# Nanobody design against a bacterial DUF1573 domain-containing protein

Target, a DUF1573 domain-containing protein from bacteria: MALLLTTFHCSAIKDTTKEVSQLLLGTNQFDFGQIDKNSKSIATVKIGLYNSGTTPVLILKADTSCKCVKTNFENDEIPPKGTAYLSISIETKELEGPFKKKVYLKTTAKNRVELIKISGNVTD

Starting nanobody (VHH), numbered sequentially along the chain: EVQLQASGGGFVQPGGSLRLSCAASGSTISNYAMGWFRQAPGKEREFVSAIFNNAGGYSYYADSVKGRFTISRDNSKNTVYLQMNSLRAEDTATYYCAPVGVEPVDGGYLYWGQGTQVTVSS

Folding the sequences together gives this model.
């Protein structure tokens, strides 16, 4: 019984250190397809963010690989079991042909940085 | 552009089972959270189940189907499944599959298929 109490203490520590918030994405990649820049100067997708954990997740920032990519999130705190959206917009004015761009979403979730890839083809 | 086709519906007695399939063409769906939805005549479309794109696959179910339905995916076949057990008359509906948590505002298309009919009747 004394050995089991020692094991219990270690198991309890392991259990408490494993319960952290988790962030799940609707997708980590999105292809805009063909974008006619004469009809759309900006194309946008909303990606759902779901907190499957028991603690809040804070969205700290979203870094992009290009000034042509803009991001917006209406809420920077996602409560436990809650949902938020990240809007990703691509400005097409100075783009031509195929593109691939990256968004680095930094949060307080266990996987601290989420990489989202967007792609498409700008035609005139 | 991704085309989604649900299949595997049919006519089954109460307590029976069916397995639905959602096959994608035009692009891979392995990076999308995918869901099943249903619509009975005269009712709004309702959420049934979802599976996320992470390796272990977190799955979620509407309360009305929890314990009876199981969502799964096979990325090698670009397909999502819904195993429906212990079927009830109230499960009668057209079933659709679609990505969840992605809303293309401009450009890009994620098309719903025509769905597959499930009829549960004695």
């Amino acid at each position: 019984m004394a050995l089991l109490l020692t094991t219990f203490h270690c198991s309890a520590i392991k259990d408490t250190t494993k319960e952290v918030s988790q962030l799940l994405l609707g997708t980590n990649q999105f292809d805009f397809g063909q974008i006619d820049k004469n009809s759309k100067s900006i194309a946008t997708v909303k990606i759902g963010l779901y907190n499957s954990g028991t603690t809040p997740v804070l969205i700290l920032k979203a870094d992009t690989s290009c000034k042509c990519v803009k991001t917006n999130f209406e809420n920077d705190e996602i409560p436990p079991k809650g949902t938020a959206y990240l809007s990703i917009s691509i400005e097409t004015k100075e783009l031509e042909g195929p593109f691939k761009k990256k968004v680095y979403l930094k949060t307080t979730a266990k996987n601290r940085v989420e990489l989202i890839k967007i792609s498409g083809n700008v035609t005139d | 552009e991704v085309q989604l086709q649900a299949s595997g519906g049919g006519f089954v007695q109460p307590g029976g089972s069916l397995r639905l399939s959602c096959a994608a063409s035009g692009s891979t769906i392995s990076n999308y959270a995918m869901g099943w939805f249903r619509q009975a005549p005269g009712k709004e479309r309702e959420f049934v189940s979802a599976i996320f794109n992470n390796a272990g696959g977190y799955s979620y179910y509407a309360d009305s189907v929890k314990g009876r339905f199981t969502i799964s995916r096979d990325n090698s076949k670009n397909t999502v499944y819904l195993q429906m057990n212990s079927l009830r008359a109230e499960d009668t509906a057209t079933y659709y599959c679609a990505p969840v948590g992605v809303e293309p505002v401009d450009g890009g298309y994620l098309y719903w298929g025509q769905g597959t009919q499930v009829t549960v009747s004695s």

All structures and binding effects described here are computed, and none has been measured.

Design 1. Replacing glycine 101 with phenylalanine in the binder's CDR3 is favored by the calculation. Gly101 offers only a backbone hydrogen bond to Gly48, in a target strand. As the binder shifts, Phe101 keeps that bond and adds packing against target Gly48 and Thr83. A glycine leaves open space on the face of a strand, and the flat ring probably helps by covering it. This design becomes the parent sequence.

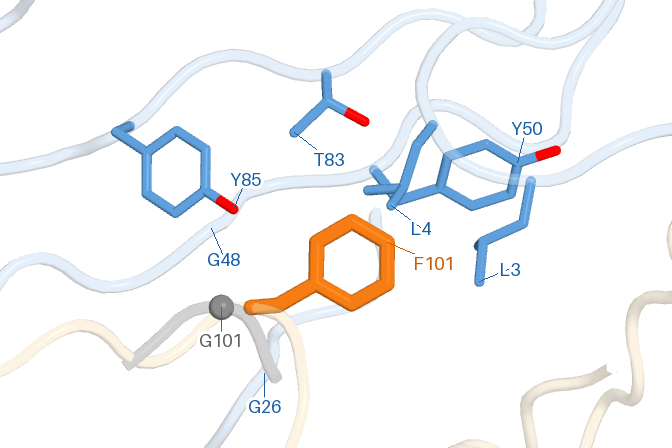
Glycine 101 to phenylalanine near target Gly48, Thr83 and Tyr85, with the old side chain in gray, the new one in orange and target residues in blue. Only one of the repeated predictions is pictured each time, with dashes for its possible hydrogen bonds; the text goes by what most predictions agree on, which may be fewer bonds.

Design 2. Tyrosine 58 to alanine, in CDR2, ranks worse than the parent sequence. The tyrosine lies against target Leu24, Tyr50 and Ser52, whereas alanine only grazes Leu24 and the binder moves. A methyl group appears too short to cover this largely hydrophobic patch. Tyr58 stays.

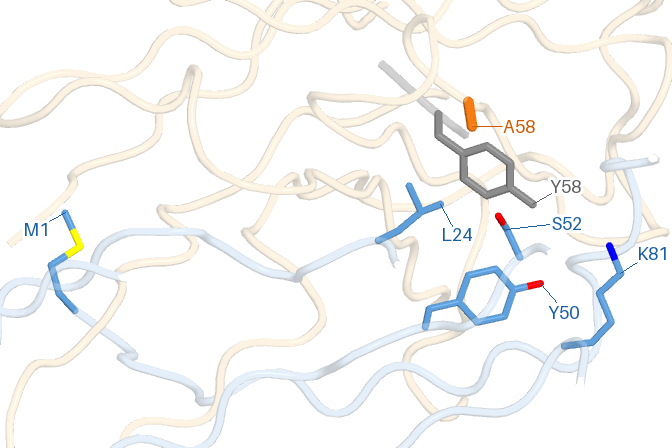
Tyrosine 58 to alanine, with target Leu24, Tyr50 and Ser52.

Design 3. The calculation strongly disfavors phenylalanine 101 to glutamate. Glu101 keeps the backbone bond and packing with target Gly48, and trades the Thr83 contact for a hydrogen bond to target Tyr85. In the shifted complex, binder Glu103 gains contact with target Lys46 but loses Tyr85, and binder Tyr58 loses target Tyr50. The new hydrogen bond seems poor compensation for putting a charge where a ring was, so Phe101 is retained.

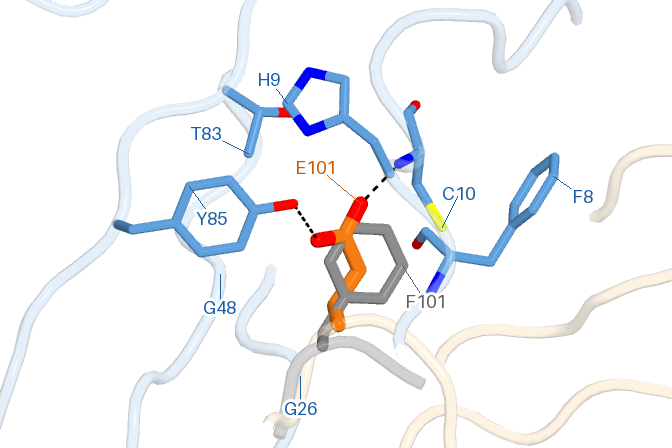
Phenylalanine 101 to glutamate, with target Gly48, Thr83 and Tyr85.

Design 4. With tyrosine 58 changed to phenylalanine, the design ranks about level with the parent sequence. The binder adjusts, and the ring still meets target Leu24, Tyr50 and Ser52 while also reaching Val20. Read alongside the alanine result, this suggests that the ring matters more than the hydroxyl at this stage. The replacement is not carried forward.

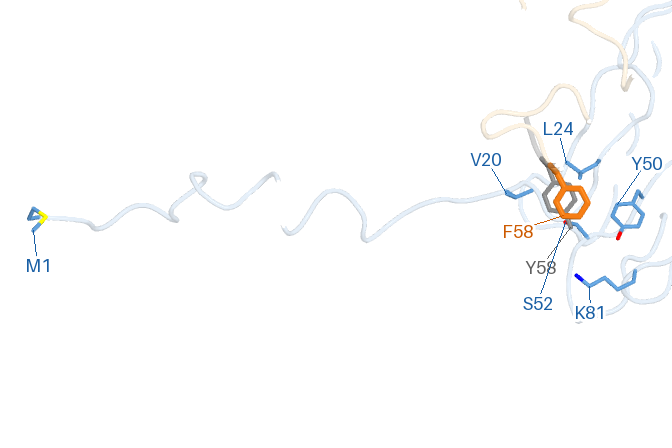
Tyrosine 58 to phenylalanine, with target Val20, Leu24, Tyr50 and Ser52.

Design 5. Asparagine 31 to lysine, in CDR1, leaves the ranking essentially unchanged. Despite some movement of the binder, both residues hydrogen-bond to target Thr27 through their backbone and rest against target Gln29. A backbone bond can survive a change of side chain, which may explain why a longer, charged residue is tolerated. Asn31 remains.

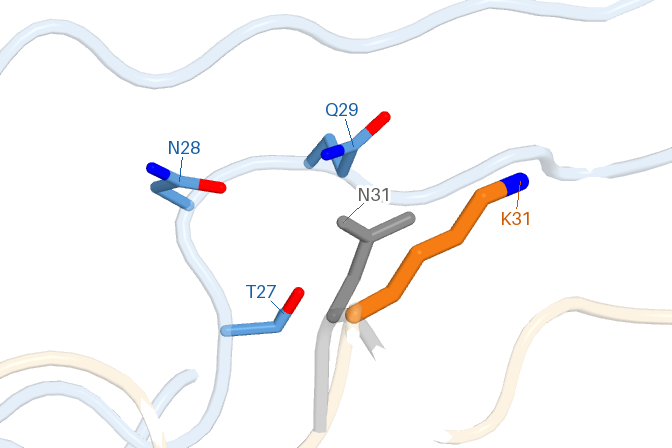
Asparagine 31 to lysine, with target Thr27, Asn28 and Gln29.

Design 6. Changing asparagine 54 to phenylalanine in CDR2 is disfavored. Either side chain contacts only target Leu24, so the larger one finds no new partner. The binder repositions, bringing its Phe47, Tyr60 and Phe101 against target Phe8. These added contacts do not explain the poorer result, and the parent sequence keeps Asn54.

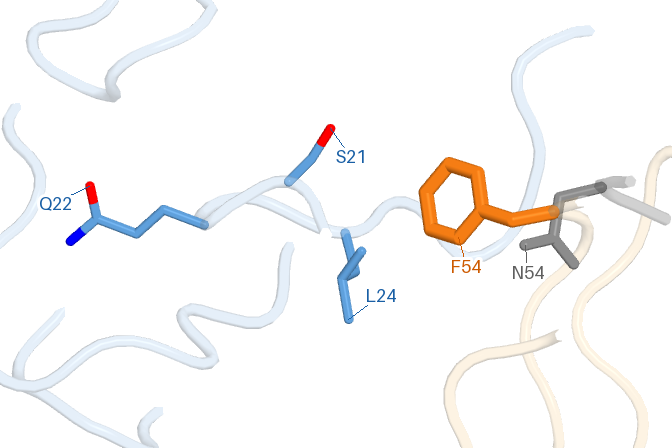
Asparagine 54 to phenylalanine, with target Ser21, Gln22 and Leu24.

Design 7. Phenylalanine 52 to aspartate, together with phenylalanine 101 to asparagine, ranks far worse. In the parent sequence, Phe52 of CDR2 sits against target Leu24, Leu25 and Tyr50, while Phe101 covers target Gly48 and Thr83. With both rings exchanged for small polar groups, the calculation finds no reliable placement for the binder. Lost hydrophobic packing is a likely cause, though this design cannot apportion it between the positions. Both replacements are dropped.

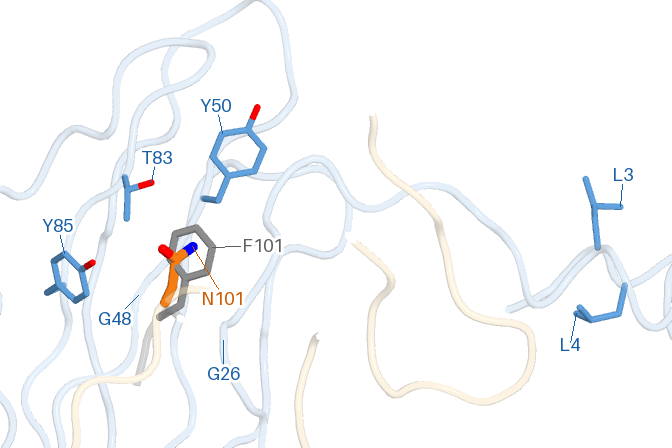
Phenylalanine 101 to asparagine, with target Gly48, Thr83 and Tyr85.

Design 8. Phenylalanine 101 to threonine, made alone, is strongly disfavored by the calculation. The modelled complex is too uncertain to assign new contacts. Threonine is short and branches next to the backbone, so it probably cannot span target Gly48 and Thr83 as the ring does. The parent sequence is unchanged.

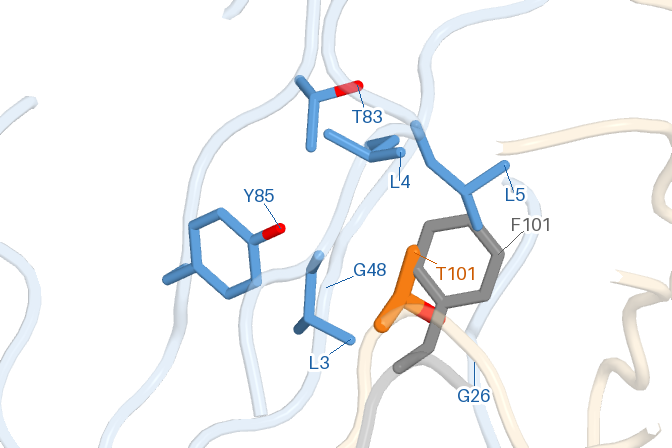
Phenylalanine 101 to threonine, with target Gly48, Thr83 and Tyr85.

Design 9. The calculation is neutral toward tyrosine 32 to phenylalanine in CDR1. Tyr32 leans on target Thr27, and the phenylalanine keeps this contact while adding one with target Phe30. In this background, removing the hydroxyl and meeting another ring bring no clear net change. The binder keeps Tyr32.

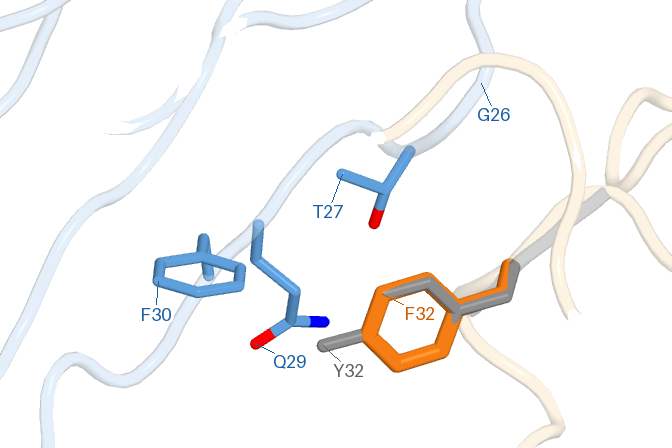
Tyrosine 32 to phenylalanine, with target Thr27, Gln29 and Phe30.

Design 10. When phenylalanine 52 is changed to valine, the design ranks far worse. No dependable binding arrangement emerges to replace the one in which Phe52 meets target Leu24, Leu25 and Tyr50. Valine is also nonpolar, so hydrophobicity alone seems insufficient, and the patch probably needs the reach and breadth of a ring. Phe52 stays.

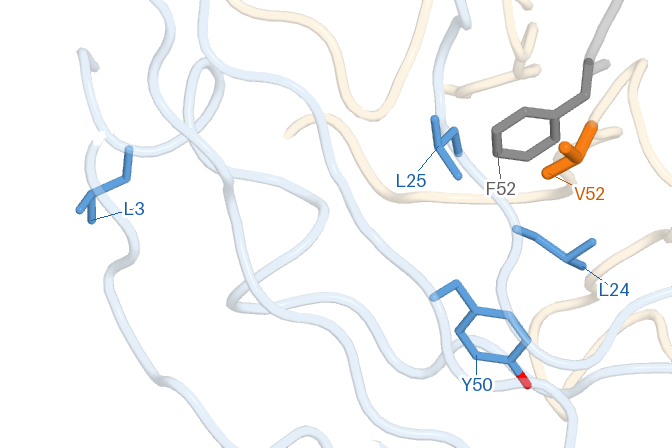
Phenylalanine 52 to valine, with target Leu24, Leu25 and Tyr50.

Design 11. Valine 102 to tyrosine, in CDR3, is heavily disfavored. Val102 nestles against target Gly26, Thr27 and Phe30, but tyrosine retains only Phe30. The binder is displaced, and its Glu103 loses contact with target Tyr85. The space beside the target's Gly26–Thr27 loop appears to suit a compact side chain better than a bulky ring, and Val102 is kept.

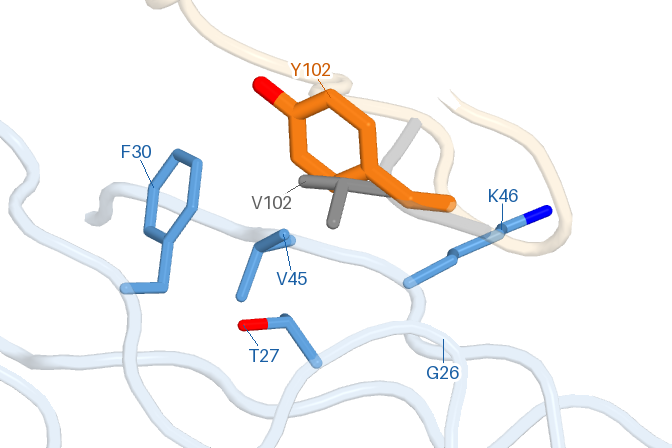
Valine 102 to tyrosine, with target Gly26, Thr27 and Phe30.

Design 12. Asparagine 31 to serine, combined with proline 104 to phenylalanine in CDR3, ranks better. Ser31 preserves the backbone bond to target Thr27 and the contact with Gln29, and adds a further hydrogen bond to Thr27. Pro104 only brushes target Thr44 in the parent sequence, whereas Phe104 lies against target Phe30. The interface also rearranges: binder Phe47, Glu103 and Tyr111 pick up target Phe8, Lys46 and Ala2, respectively. Binder Phe101 loses its packing with target Gly48, Val102 its contact with Phe30, and Val105 its backbone bond to Thr44. The added hydrogen bond and the aromatic pairing are both plausible contributors, but neither is tested alone. Both replacements enter the parent sequence.

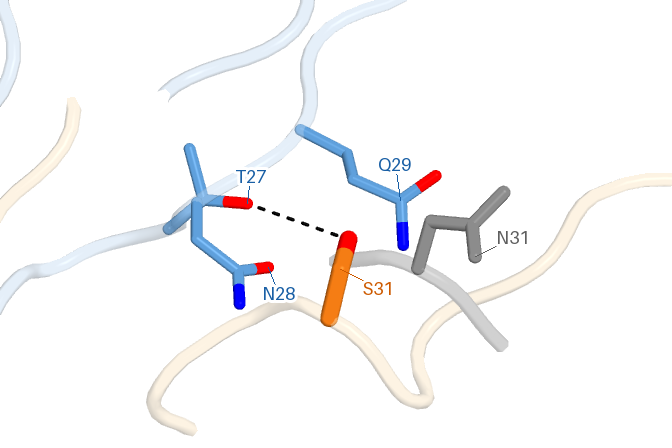
Asparagine 31 to serine, with target Thr27, Asn28 and Gln29.

Design 13. The calculation favors leucine 110 to isoleucine in CDR3. Neither residue makes a persistent contact with the target. The binder settles differently, with Phe101 regaining its packing against target Gly48, while binder Phe47, Tyr60 and Tyr111 lose target Phe8, Tyr50 and Ala2, respectively. An indirect effect on the shape of CDR3 is possible, but the contacts do not establish the cause. Ile110 is carried forward.

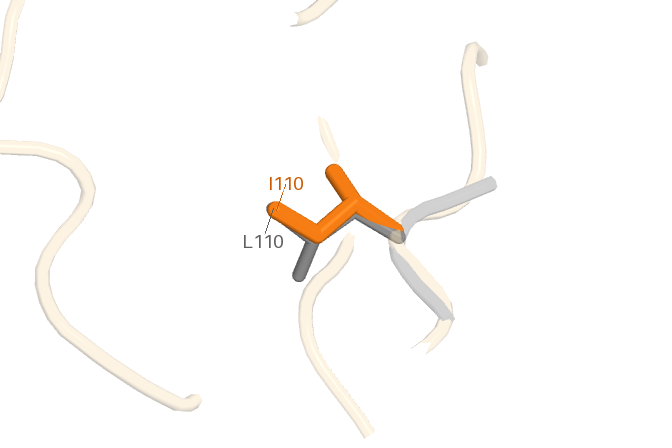
Leucine 110 to isoleucine, with no target residue near enough to be drawn.

Design 14. Glycine 108 to alanine, in CDR3, ranks worse. In the current parent sequence, Gly108 forms a backbone hydrogen bond with Phe32 in a target loop, while alanine holds no lasting contact. Glycine permits backbone angles and close approaches that even a methyl group can hinder, which may account for the lost bond. Gly108 remains.

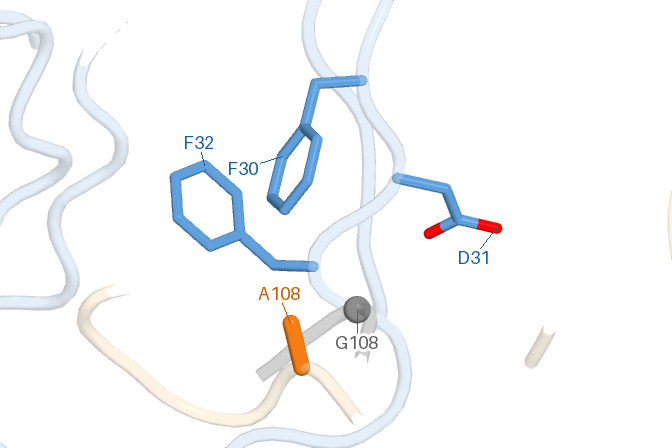
Glycine 108 to alanine, with target Phe30, Asp31 and Phe32.

Design 15. Phenylalanine 101 to valine plus aspartate 106 to serine, both in CDR3, is strongly disfavored. The binder cannot be placed with confidence. In the parent sequence, Asp106 forms a salt bridge with target Lys40, packs against Lys40 and Ala43, and hydrogen-bonds to the backbone of Thr44. Serine removes that charge, while valine removes the ring over target Gly48 and Thr83. Since the similarly shaped threonine at 101 ranks far worse alone, the cost of losing Asp106 remains uncertain. Neither replacement is kept.

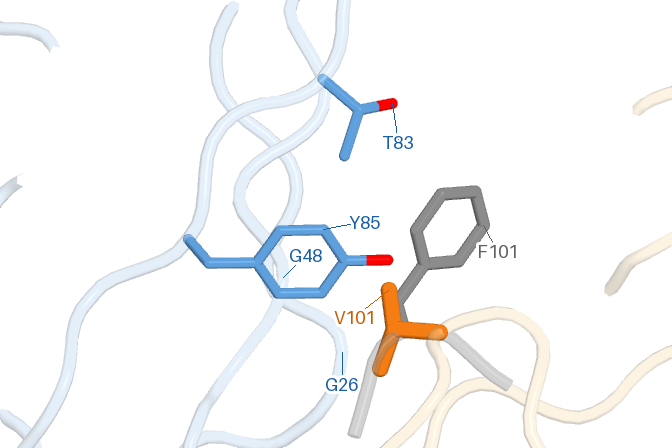
Phenylalanine 101 to valine, with target Gly48, Thr83 and Tyr85.

Design 16. A design pairing tyrosine 58 to leucine with glycine 108 to proline ranks worse. Tyr58 now hydrogen-bonds to target Tyr50 as well as packing against Leu24, Tyr50 and Ser52, and leucine keeps only Leu24. Pro108 touches target Phe32 but loses the backbone bond, consistent with proline having no amide hydrogen and little flexibility. As the binder moves, its Ala55 takes over from Asn54 at target Leu24, and its Asp106 reaches target Phe32. Either replacement could be responsible, and both are set aside.

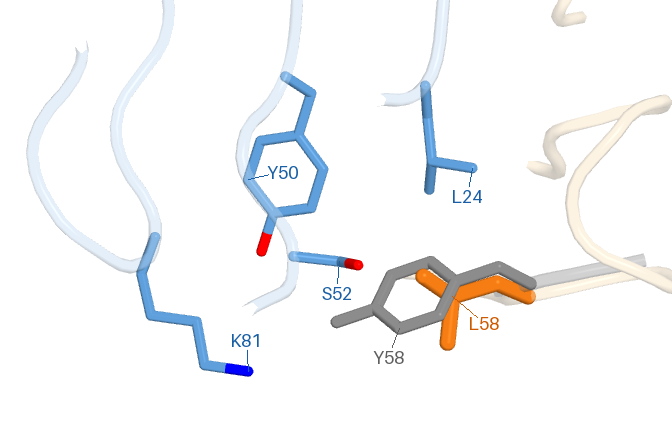
Tyrosine 58 to leucine, with target Leu24, Tyr50 and Ser52.

Design 17. Tyrosine 32 to phenylalanine, now in the parent sequence carrying Ser31, Phe104 and Ile110, is disfavored by the calculation. As in design 9, the new ring keeps target Thr27 and adds Phe30. This time, however, binder Gly108 loses its backbone bond to target Phe32. That loss may explain why a previously neutral replacement now has a cost, although the link between the two positions is unclear. Tyr32 stays.

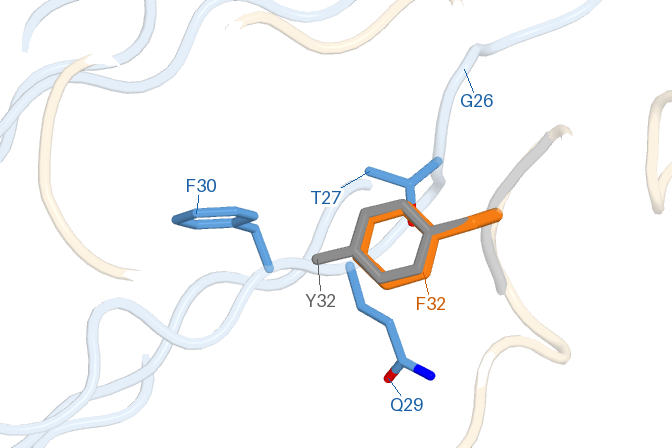
Tyrosine 32 to phenylalanine, with target Gly26, Thr27 and Phe30.

Design 18. Valine 105 to phenylalanine, in CDR3, ranks far worse. Both side chains contact target Thr44 and Lys46, but the binder shifts, bringing its Val102 against target Phe30 and its Phe104 against target Val45. Meanwhile, binder Asp106 loses the salt bridge to Lys40, the packing with Ala43 and its backbone-to-backbone bond with Thr44. The extra bulk seems to pull this neighbor out of position, and Val105 is retained.

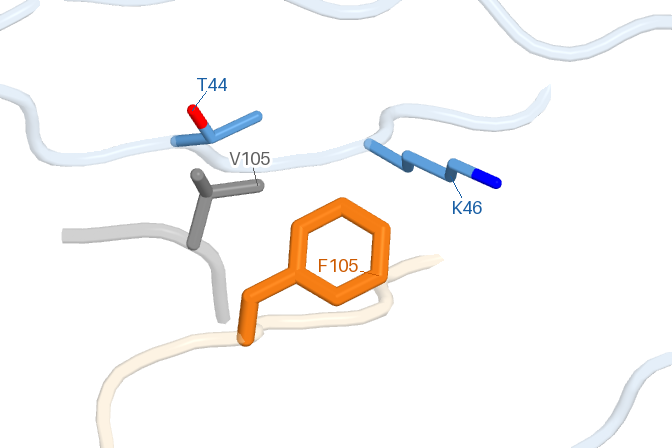
Valine 105 to phenylalanine, with target Thr44 and Lys46.

The best sequence overall is design 13, which carries Ser31, Phe101, Phe104 and Ile110. It ranks far better than the starting nanobody, and its interface is predicted with confidence.

Final sequence: EVQLQASGGGFVQPGGSLRLSCAASGSTISSYAMGWFRQAPGKEREFVSAIFNNAGGYSYYADSVKGRFTISRDNSKNTVYLQMNSLRAEDTATYYCAPVFVEFVDGGYIYWGQGTQVTVSS

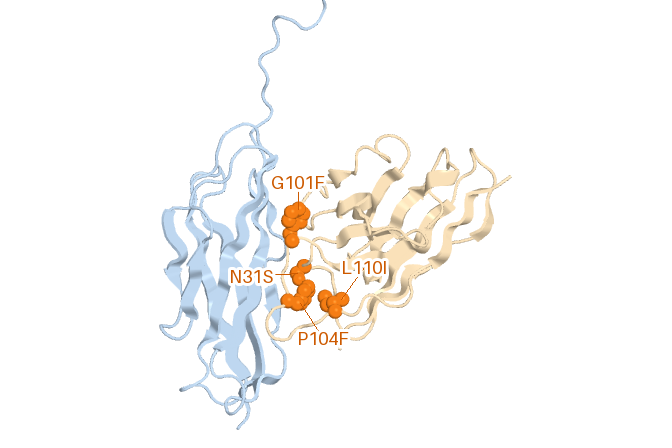
The whole final complex, with the target in pale blue, the binder in pale orange and the side chains that differ from the start as orange spheres.

Against this target, the predictions favor a CDR3 that runs along the strand from Thr44 to Gly48, making backbone hydrogen bonds through binder positions 101, 103 and 106. They favor phenylalanine at 101 over target Gly48 and Thr83, compact valines at 102 and 105, and glycine at 108 for the bond to target Phe32. In CDR2, they favor aromatic rings at 52 and 58 to cover target Leu24 and Tyr50. In CDR1, Tyr32 and the backbones of residues 31 and 33 hold the target's Gly26–Thr27 loop.

Ser31 and Phe104 are supported only as a pair, and Ile110 is favored without a direct contact. Asp106 complements the charge of target Lys40, though its role is not isolated. The predictions argue against smaller side chains at 52 and 58, glutamate or threonine at 101, rings at 54, 102 and 105, added bulk at 108, and removal of the Tyr32 hydroxyl in the final background.